Side-chain preferences of a minibinder against a phosphonate dioxygenase

The starting design is a helical minibinder of 73 residues that lays its first and third helices against 2-amino-1-hydroxyethylphosphonate dioxygenase (glycine-forming) from Pseudomonadota. All structures and effects described here are computed, and none is measured.

Target sequence: MGLRLADIEKLFRDHGHIAYSGEGVSQLEHALQSAMQGEQEGAEEPLIVAALLHDLGHLLNLQGETPTARGIDDQHQYFAIPFIRPLFGPEVIEPIRLHVDAKRALCSLEPDYYEALSEDSKRSLTLQGGIYTQAETDAFLEKPFAEEAIRLRRWDDGAKVAGLATPPLAHYLAMVERCKL

Starting design: QSAIEAFLEDLKQFIIIQMRIFGLSKSEAEKRASKIVKDVAKSVDEDDPQAKMDKMLAKVLKTLAKIKKKLSQ

Structure prediction before any mutation:
């Protein structure tokens, strides 16, 4: 049961009001703010689509509450991938798969980045295996789409502004349609 | 073939996540995931890669629903 574009819209419509753990925005608001930052930065549409969809696993998993508050790494960057890989090329898929790795790498590369992480992001970082070693960071940086994953991760970090105006979901769903295989 | 190979790894990771949520250990989750993926890949007779991936995902979801029901006894 792979997702269709209408299924993506329905997921956001039906479940997008679920709280984005501890940050004062909904999952839908977080997705829209992530995509908007990519758009404002002039990113190519596949990466903007990756930003919109990067937390889709939280909507699909339907656990309801914040698993990190219960001490569980939900691995959301992987949960949605089998549902969307039939729809998109690697330029959408890989940044999503890698955006948690990007967080772990950024913490190693930029000590101030770690200090600036929200409490929820620091908690999930520990569950996800912690700050990357130098060797792990070097390996990550050599992966295809590592730079894109880092860009996406920074948008993810900034998508926590309560009440921020964004383009509507339909604006970004048009981009999703254009990026479909 | 690389798209199907990538997708099989996607399914394996997805199943591991579900098994861990169900309460299984990492070792048990990996063991079950490997077997389920192997069985599902073998069972789907479809030429179109996207249709094949859709059918494999559907079978995995059905299998996971059965396992969840059994574990909730």
């Amino acid at each position: 049961m792979g997702l269709r574009l209408a299924d993506i819209e329905k997921l956001f419509r039906d479940h997008g009001h679920i709280a984005y753990s501890g940050e004062g925005v909904s999952q839908l608001e977080h997705a829209l703010q992530s995509a908007m930052q990519g758009e404002q930065e002039g990113a190519e549409e596949p990466l903007i689509v990756a930003a919109l969809l990067h937390d889709l696993g939280h909507l699909l998993n339907l656990q309801g509450e914040t698993p990190t508050a219960r001490g569980i790494d939900d691995q959301h960057q992987y949960f949605a991938i089998p549902f969307i890989r039939p729809l998109f090329g690697p330029e959408v898929i890989e940044p999503i798969r890698l955006h948690v790795d990007a967080k772990r790498a950024l913490c190693s590369l930029e000590p101030d980045y770690y200090e600036a992480l929200s409490e929820d992001s620091k908690r999930s970082l520990t569950l996800q295996g912690g700050i990357y070693t130098q060797a792990e960071t070097d390996a990550f940086l050599e992966k295809p789409f590592a730079e894109e994953a880092i860009r996406l991760r920074r948008w993810d970090d900034g998508a926590k502004v309560a009440g921020l105006a964004t383009p509507p979901l339909a604006h970004y769903l048009a981009m999703v349609e254009r990026c479909k295989l | 073939q690389s798209a199907i190979e990538a997708f099989l790894e996607d399914l394996k990771q997805f199943i591991i996540i579900q098994m861990r949520i169900f309460g299984l250990s990492k070792s048990e989750a990996e063991k079950r995931a490997s077997k389920i993926v192997k069985d599902v890949a073998k069972s789907v007779d479809e030429d179109d890669p996207q249709a094949k991936m859709d059918k494999m995902l559907a079978k995995v979801l059905k299998t996971l629903a059965k396992i969840k029901k059994k574990l909730s006894q």

On helix 1, the binder's Phe7, Phe14 and Ile17 cover a largely nonpolar patch formed by the target's Tyr78, Phe79, Pro82, Phe83 and Pro86, while the binder's Asp10 makes a salt bridge with target Arg85. Helix 3 adds Met53, Leu57 and Leu61. Each step mutates the template, meaning the best design so far, and mutations carry forward only where stated.

Upon placing asparagine at the site of Ile17, the complex is predicted to form less readily. Isoleucine rests against the target's Gln75, Tyr78 and Phe79, whereas asparagine hydrogen-bonds to the backbone of target Asp74. That bond seems a poor exchange for covering aromatic rings.

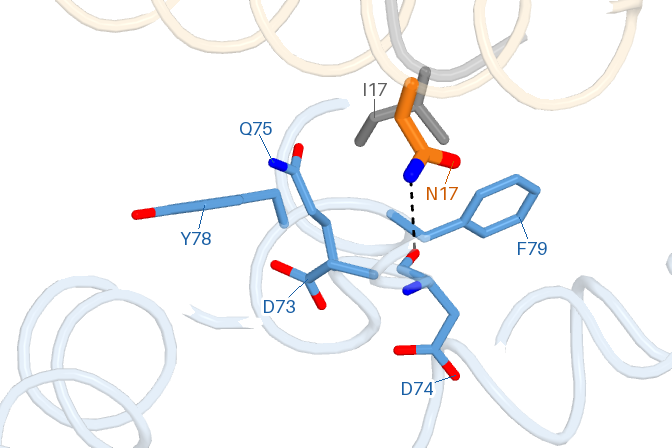
Asparagine in place of Ile17, with the old side chain gray, the new one orange, and target residues including Asp74, Tyr78 and Phe79 blue. Throughout, dashed lines are the polar contacts of just the one model drawn; only those that persist from model to model count as bonds in the text.

For this binder, tryptophan in place of Leu61 greatly hinders predicted binding. Leucine touches target Met1 and Phe83, but the indole keeps only Phe83, and the binder's Phe7 loses target Arg85. The larger ring may disturb how the helices sit.

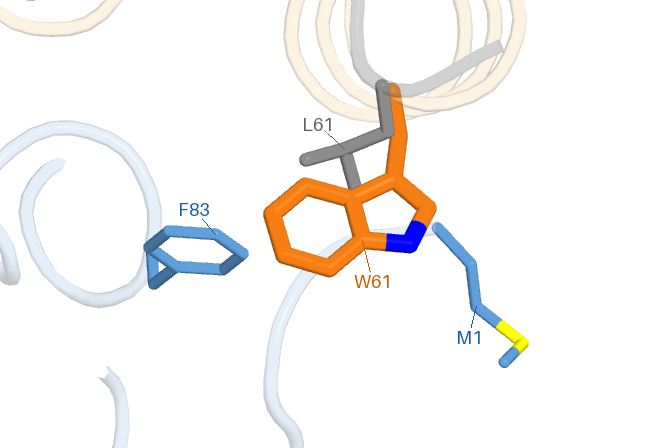
Tryptophan in place of Leu61, beside target Met1 and Phe83.

With aspartate in place of Phe7, lysine in place of Glu30 and asparagine in place of Asp54, the binder is expected to underperform the template severely. No reliable binding mode emerges. A charge where Phe7 covered the target's prolines is a plausible cause, though it cannot be separated from the other mutations.

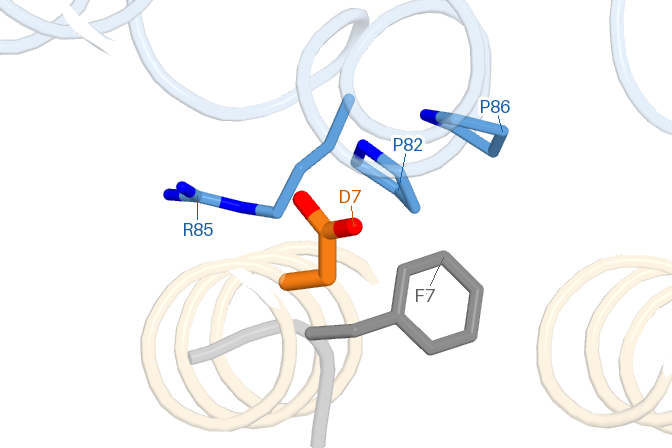
Aspartate in place of Phe7, overlaid on the template's pose near target Pro82, Arg85 and Pro86.

Upon introducing phenylalanine in place of Gln13, glutamine in place of Ile21 and tryptophan in place of Met53, the modelled complex forms far less readily. The new rings still meet target Tyr78 and Pro86, and Gln21 hydrogen-bonds to target Asn61. However, the binder shifts and its Phe7 parts from target Arg85, perhaps to accommodate the added bulk.

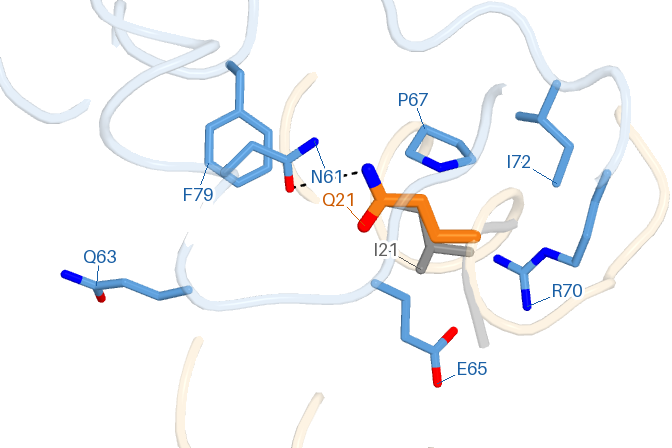
Glutamine in place of Ile21, near target Asn61, Gln63 and Pro67.

Leucine in place of Gln13 helps predicted binding and enters the template. This helix 1 position gives up a hydrogen bond to target Gln75 but stays against Tyr78, whose ring is probably better served by a hydrocarbon than by an amide.

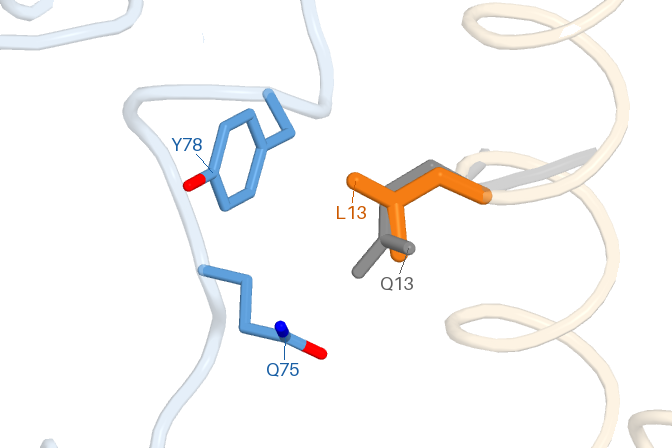
Leucine in place of Gln13, beside target Gln75 and Tyr78.

With proline in place of Leu13, the binder is predicted to fall far below the template. Contact with target Tyr78 survives, but the binder's Phe7 loses target Arg85 and Pro86, while new contacts appear at target Gln63, Pro67 and Ile72. Proline lacks a backbone amide hydrogen and may distort helix 1.

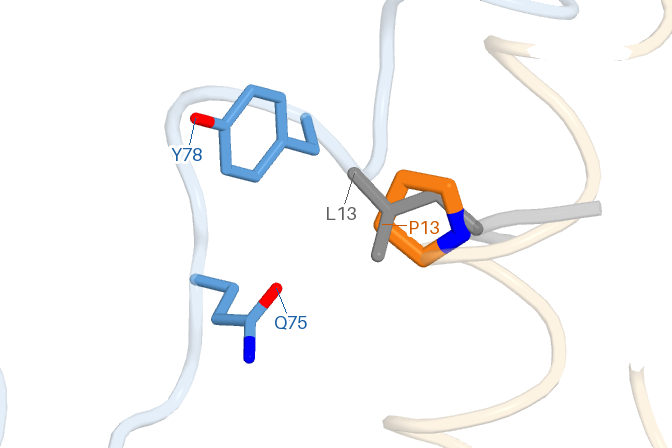
Proline in place of Leu13, beside target Gln75 and Tyr78.

Upon putting tyrosine in place of Phe7 and alanine in place of Gln18, the computed complex forms much less readily. In the template, Phe7 lies over target Pro82, Arg85 and Pro86, and Gln18 meets target Phe79. The variant cannot be placed with confidence, so contacts offer no explanation.

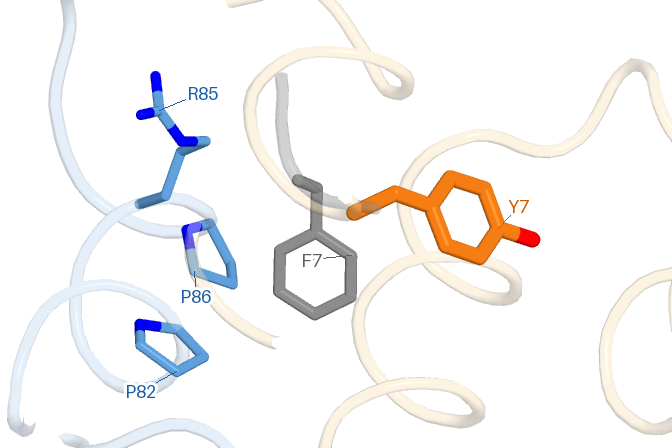
Tyrosine in place of Phe7, overlaid on the template's pose near target Pro82, Arg85 and Pro86.

For this binder, tryptophan in place of Leu13 strongly hinders modelled binding. The indole abandons target Tyr78 and only grazes Gln75, which suggests that fit matters here as well as hydrophobicity.

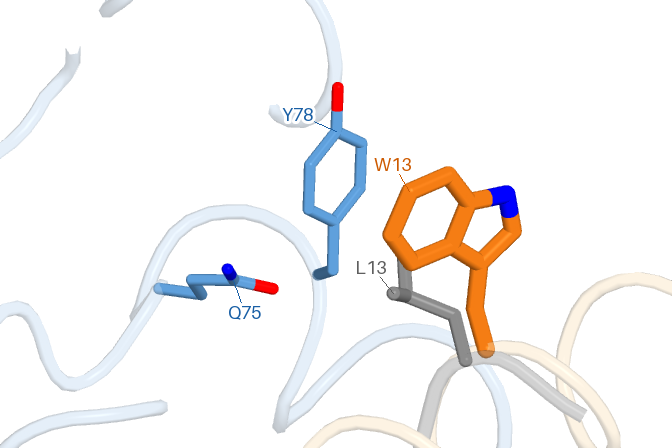
Tryptophan in place of Leu13, with target Gln75 and Tyr78.

With tryptophan in place of Leu11, valine in place of Leu13 and tyrosine in place of Phe14, the binder is predicted to underperform the template by a wide margin. Its position on the target becomes uncertain. Crowding where Phe14 met target Phe79, Pro82 and Phe83 could contribute, as could valine's weak preference for helices.

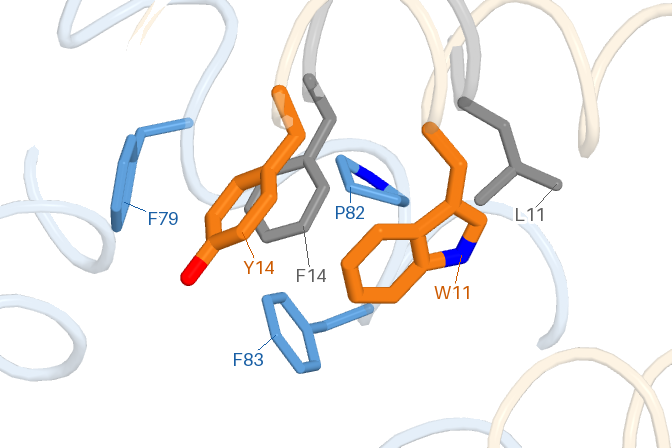
Tyrosine in place of Phe14 and tryptophan in place of Leu11, with target Phe79, Pro82 and Phe83.

Upon introducing methionine in place of Leu13, glycine in place of Asp54 and glutamate in place of Lys68, the complex is expected to form about as readily, and the template stands. Methionine, also nonpolar, keeps target Tyr78. Glycine loses a hydrogen bond to the backbone of target Gly2, and Glu68 merely brushes target Glu65. The bond looks dispensable, unless the mutations offset one another.

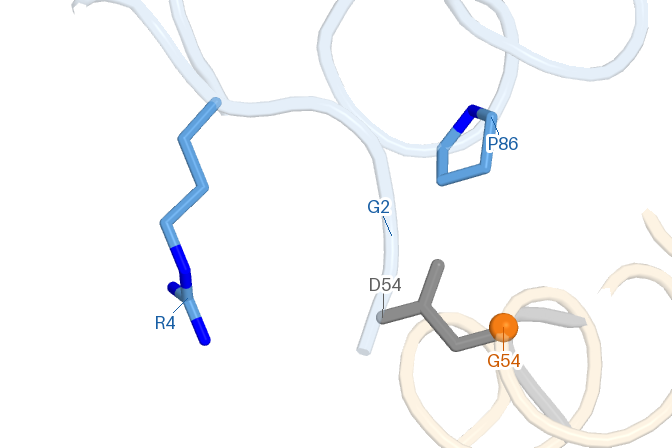
Glycine in place of Asp54, with target Gly2, Arg4 and Pro86.

Together, glutamate in place of Phe7, leucine in place of Phe14 and alanine in place of Met53 greatly hinder predicted binding. Leu14 retains its predecessor's partners, but Glu7 reaches only target Pro82 and Ala53 makes no lasting contact. Uncovering target Pro86 from both helices is a likely cost.

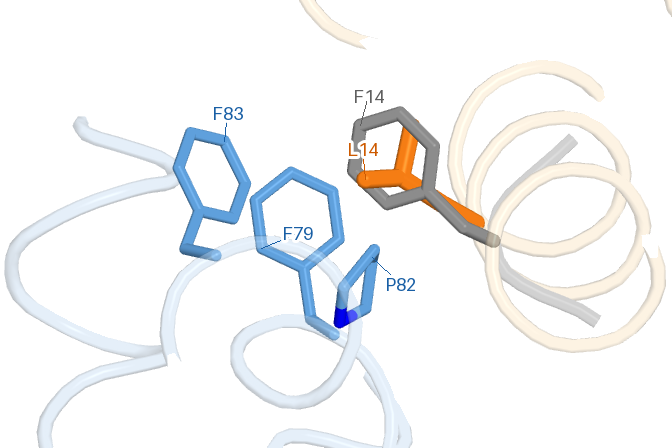
Leucine in place of Phe14, with target Phe79, Pro82 and Phe83.

With arginine in place of Met53, the modelled binder falls well short of the template. Arginine still touches target Pro86, yet the binder's Gln50 loses its hydrogen bond to that proline's backbone, and Phe7 loses target Arg85 and Pro86. A long, charged side chain here appears to unsettle its neighbors.

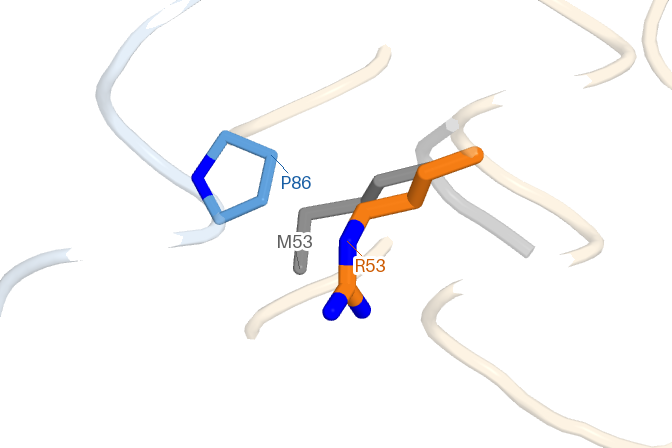
Arginine in place of Met53, beside target Pro86.

Upon putting tryptophan in place of Asp10, the complex is predicted to form far less readily. No dependable arrangement is found. Aspartate lies against target Ile81 and Pro82 and pairs with Arg85, whereas a bulky, neutral indole cannot supply that salt bridge and may not fit.

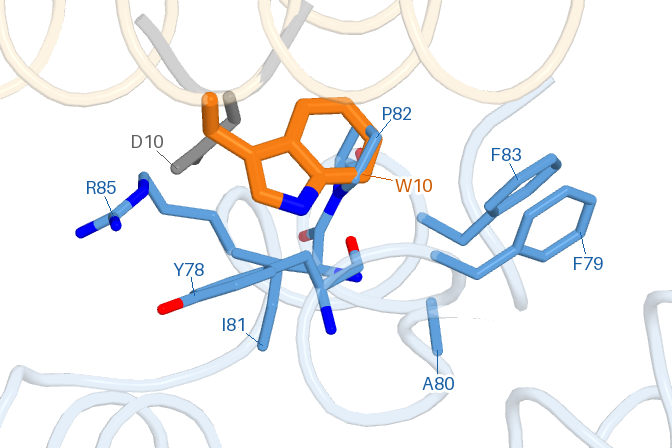
Tryptophan in place of Asp10, overlaid on the template's pose near target Ile81, Pro82 and Arg85.

For this binder, leucine in place of Ala6 with glutamine in place of Ile21 helps predicted binding, and both join the template. Like alanine, leucine meets target Arg85, perhaps covering more of its hydrocarbon stem. Further along helix 1, Gln21 settles against target Thr66 and Pro67, whereas isoleucine only skimmed Asn61. Either mutation or both may account for the gain.

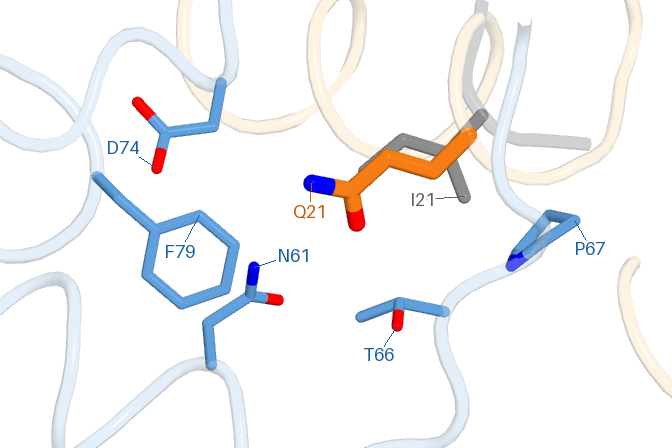
Glutamine in place of Ile21, near target Asn61, Thr66 and Pro67.

With tyrosine in place of Phe7, alanine in place of Gln18 and isoleucine in place of Pro49, the binder is predicted to outperform the template, and all three are kept. Tyrosine preserves the ring's contacts and adds a hydrogen bond to the backbone of target Pro82. Ala18 relinquishes target Phe79, and position 49 remains off the interface. Elsewhere, Gln21 gains a hydrogen bond to target Asn61, and Asp54 leans on target Met1. The same tyrosine and alanine fared badly earlier, so their effect seems to depend on Ile49, on the inherited Leu6 and Gln21, or on some combination.

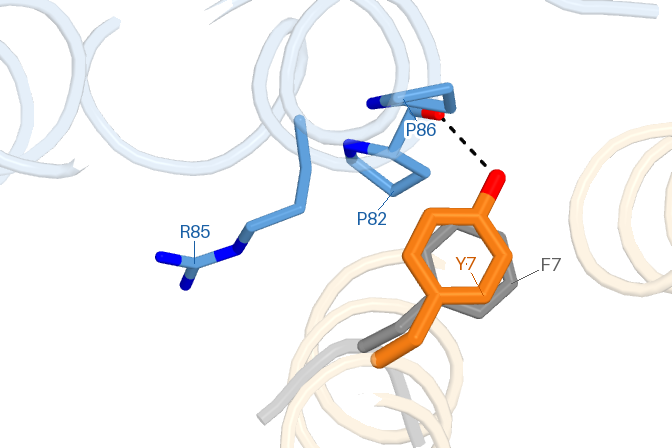
Tyrosine in place of Phe7, with target Pro82, Arg85 and Pro86.

Upon introducing glutamate in place of Tyr7 and tryptophan in place of Phe14, the modelled complex forms much less readily. Tryptophan keeps the old contacts and hydrogen-bonds to the backbone of target Phe79. Glu7, however, scarcely reaches target Arg85, and the binder's Gln50 and Met53 both release target Pro86. These losses probably outweigh the new bond.

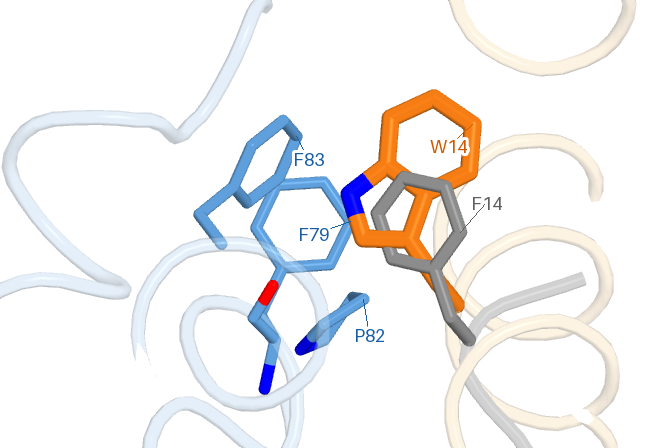
Tryptophan in place of Phe14, with target Phe79, Pro82 and Phe83.

Isoleucine in place of Asp10, combined with glutamate in place of Leu61, severely hinders computed binding. The variant has no trustworthy placement. One mutation removes the charge paired with target Arg85 and the other puts a charge where leucine met target Phe83, so either could be responsible.

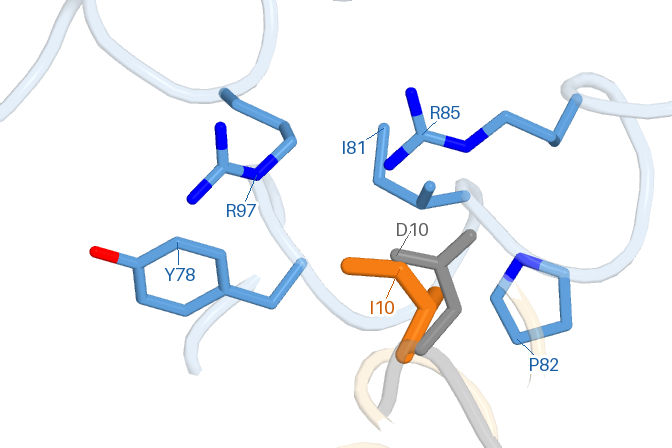
Isoleucine in place of Asp10, overlaid on the template's pose near target Ile81, Pro82 and Arg85.

With methionine in place of Ile17 and alanine in place of Leu57, the binder is expected to trail far behind the template. Methionine keeps target Gln75 and Phe79 and adds Tyr78, but alanine touches only target Met1, losing Pro82 and Phe83. The contacts point toward the shortened side chain, although neither mutation is tested alone.

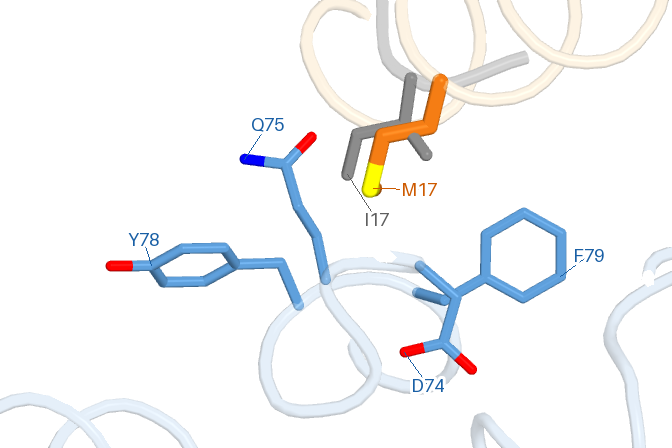
Methionine in place of Ile17, with target Gln75, Tyr78 and Phe79.

The best design overall carries Leu6, Tyr7, Leu13, Ala18, Gln21 and Ile49. It is predicted to bind far better than the starting design, and its interface is modelled with confidence.

Final design: QSAIELYLEDLKLFIIIAMRQFGLSKSEAEKRASKIVKDVAKSVDEDDIQAKMDKMLAKVLKTLAKIKKKLSQ

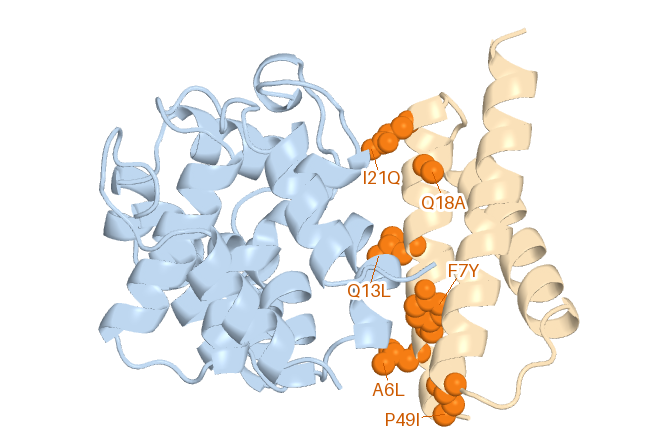
The whole final complex, with the target pale blue, the binder pale orange, and side chains that differ from the start as orange spheres.

The predictions favor a binder that covers the target's nonpolar patch from Tyr78 to Pro86 with closely fitting side chains. On helix 1, this means an aromatic ring at position 7 over target Pro82 and Pro86, phenylalanine at 14 against target Phe79 and Phe83, a medium-sized nonpolar residue such as leucine at 13, and isoleucine at 17. Aspartate at 10 supplies the partner for target Arg85. On helix 3, they favor methionine at 53 beside target Pro86 and leucines at 57 and 61 against target Phe83. Leucine at 6, tyrosine at 7 and glutamine at 21 are supported only in combination with other mutations. The predictions disfavor proline at 13, tryptophan at 10, 13 or 61, asparagine at 17, and designs that bring a charge to 7, 53 or 61.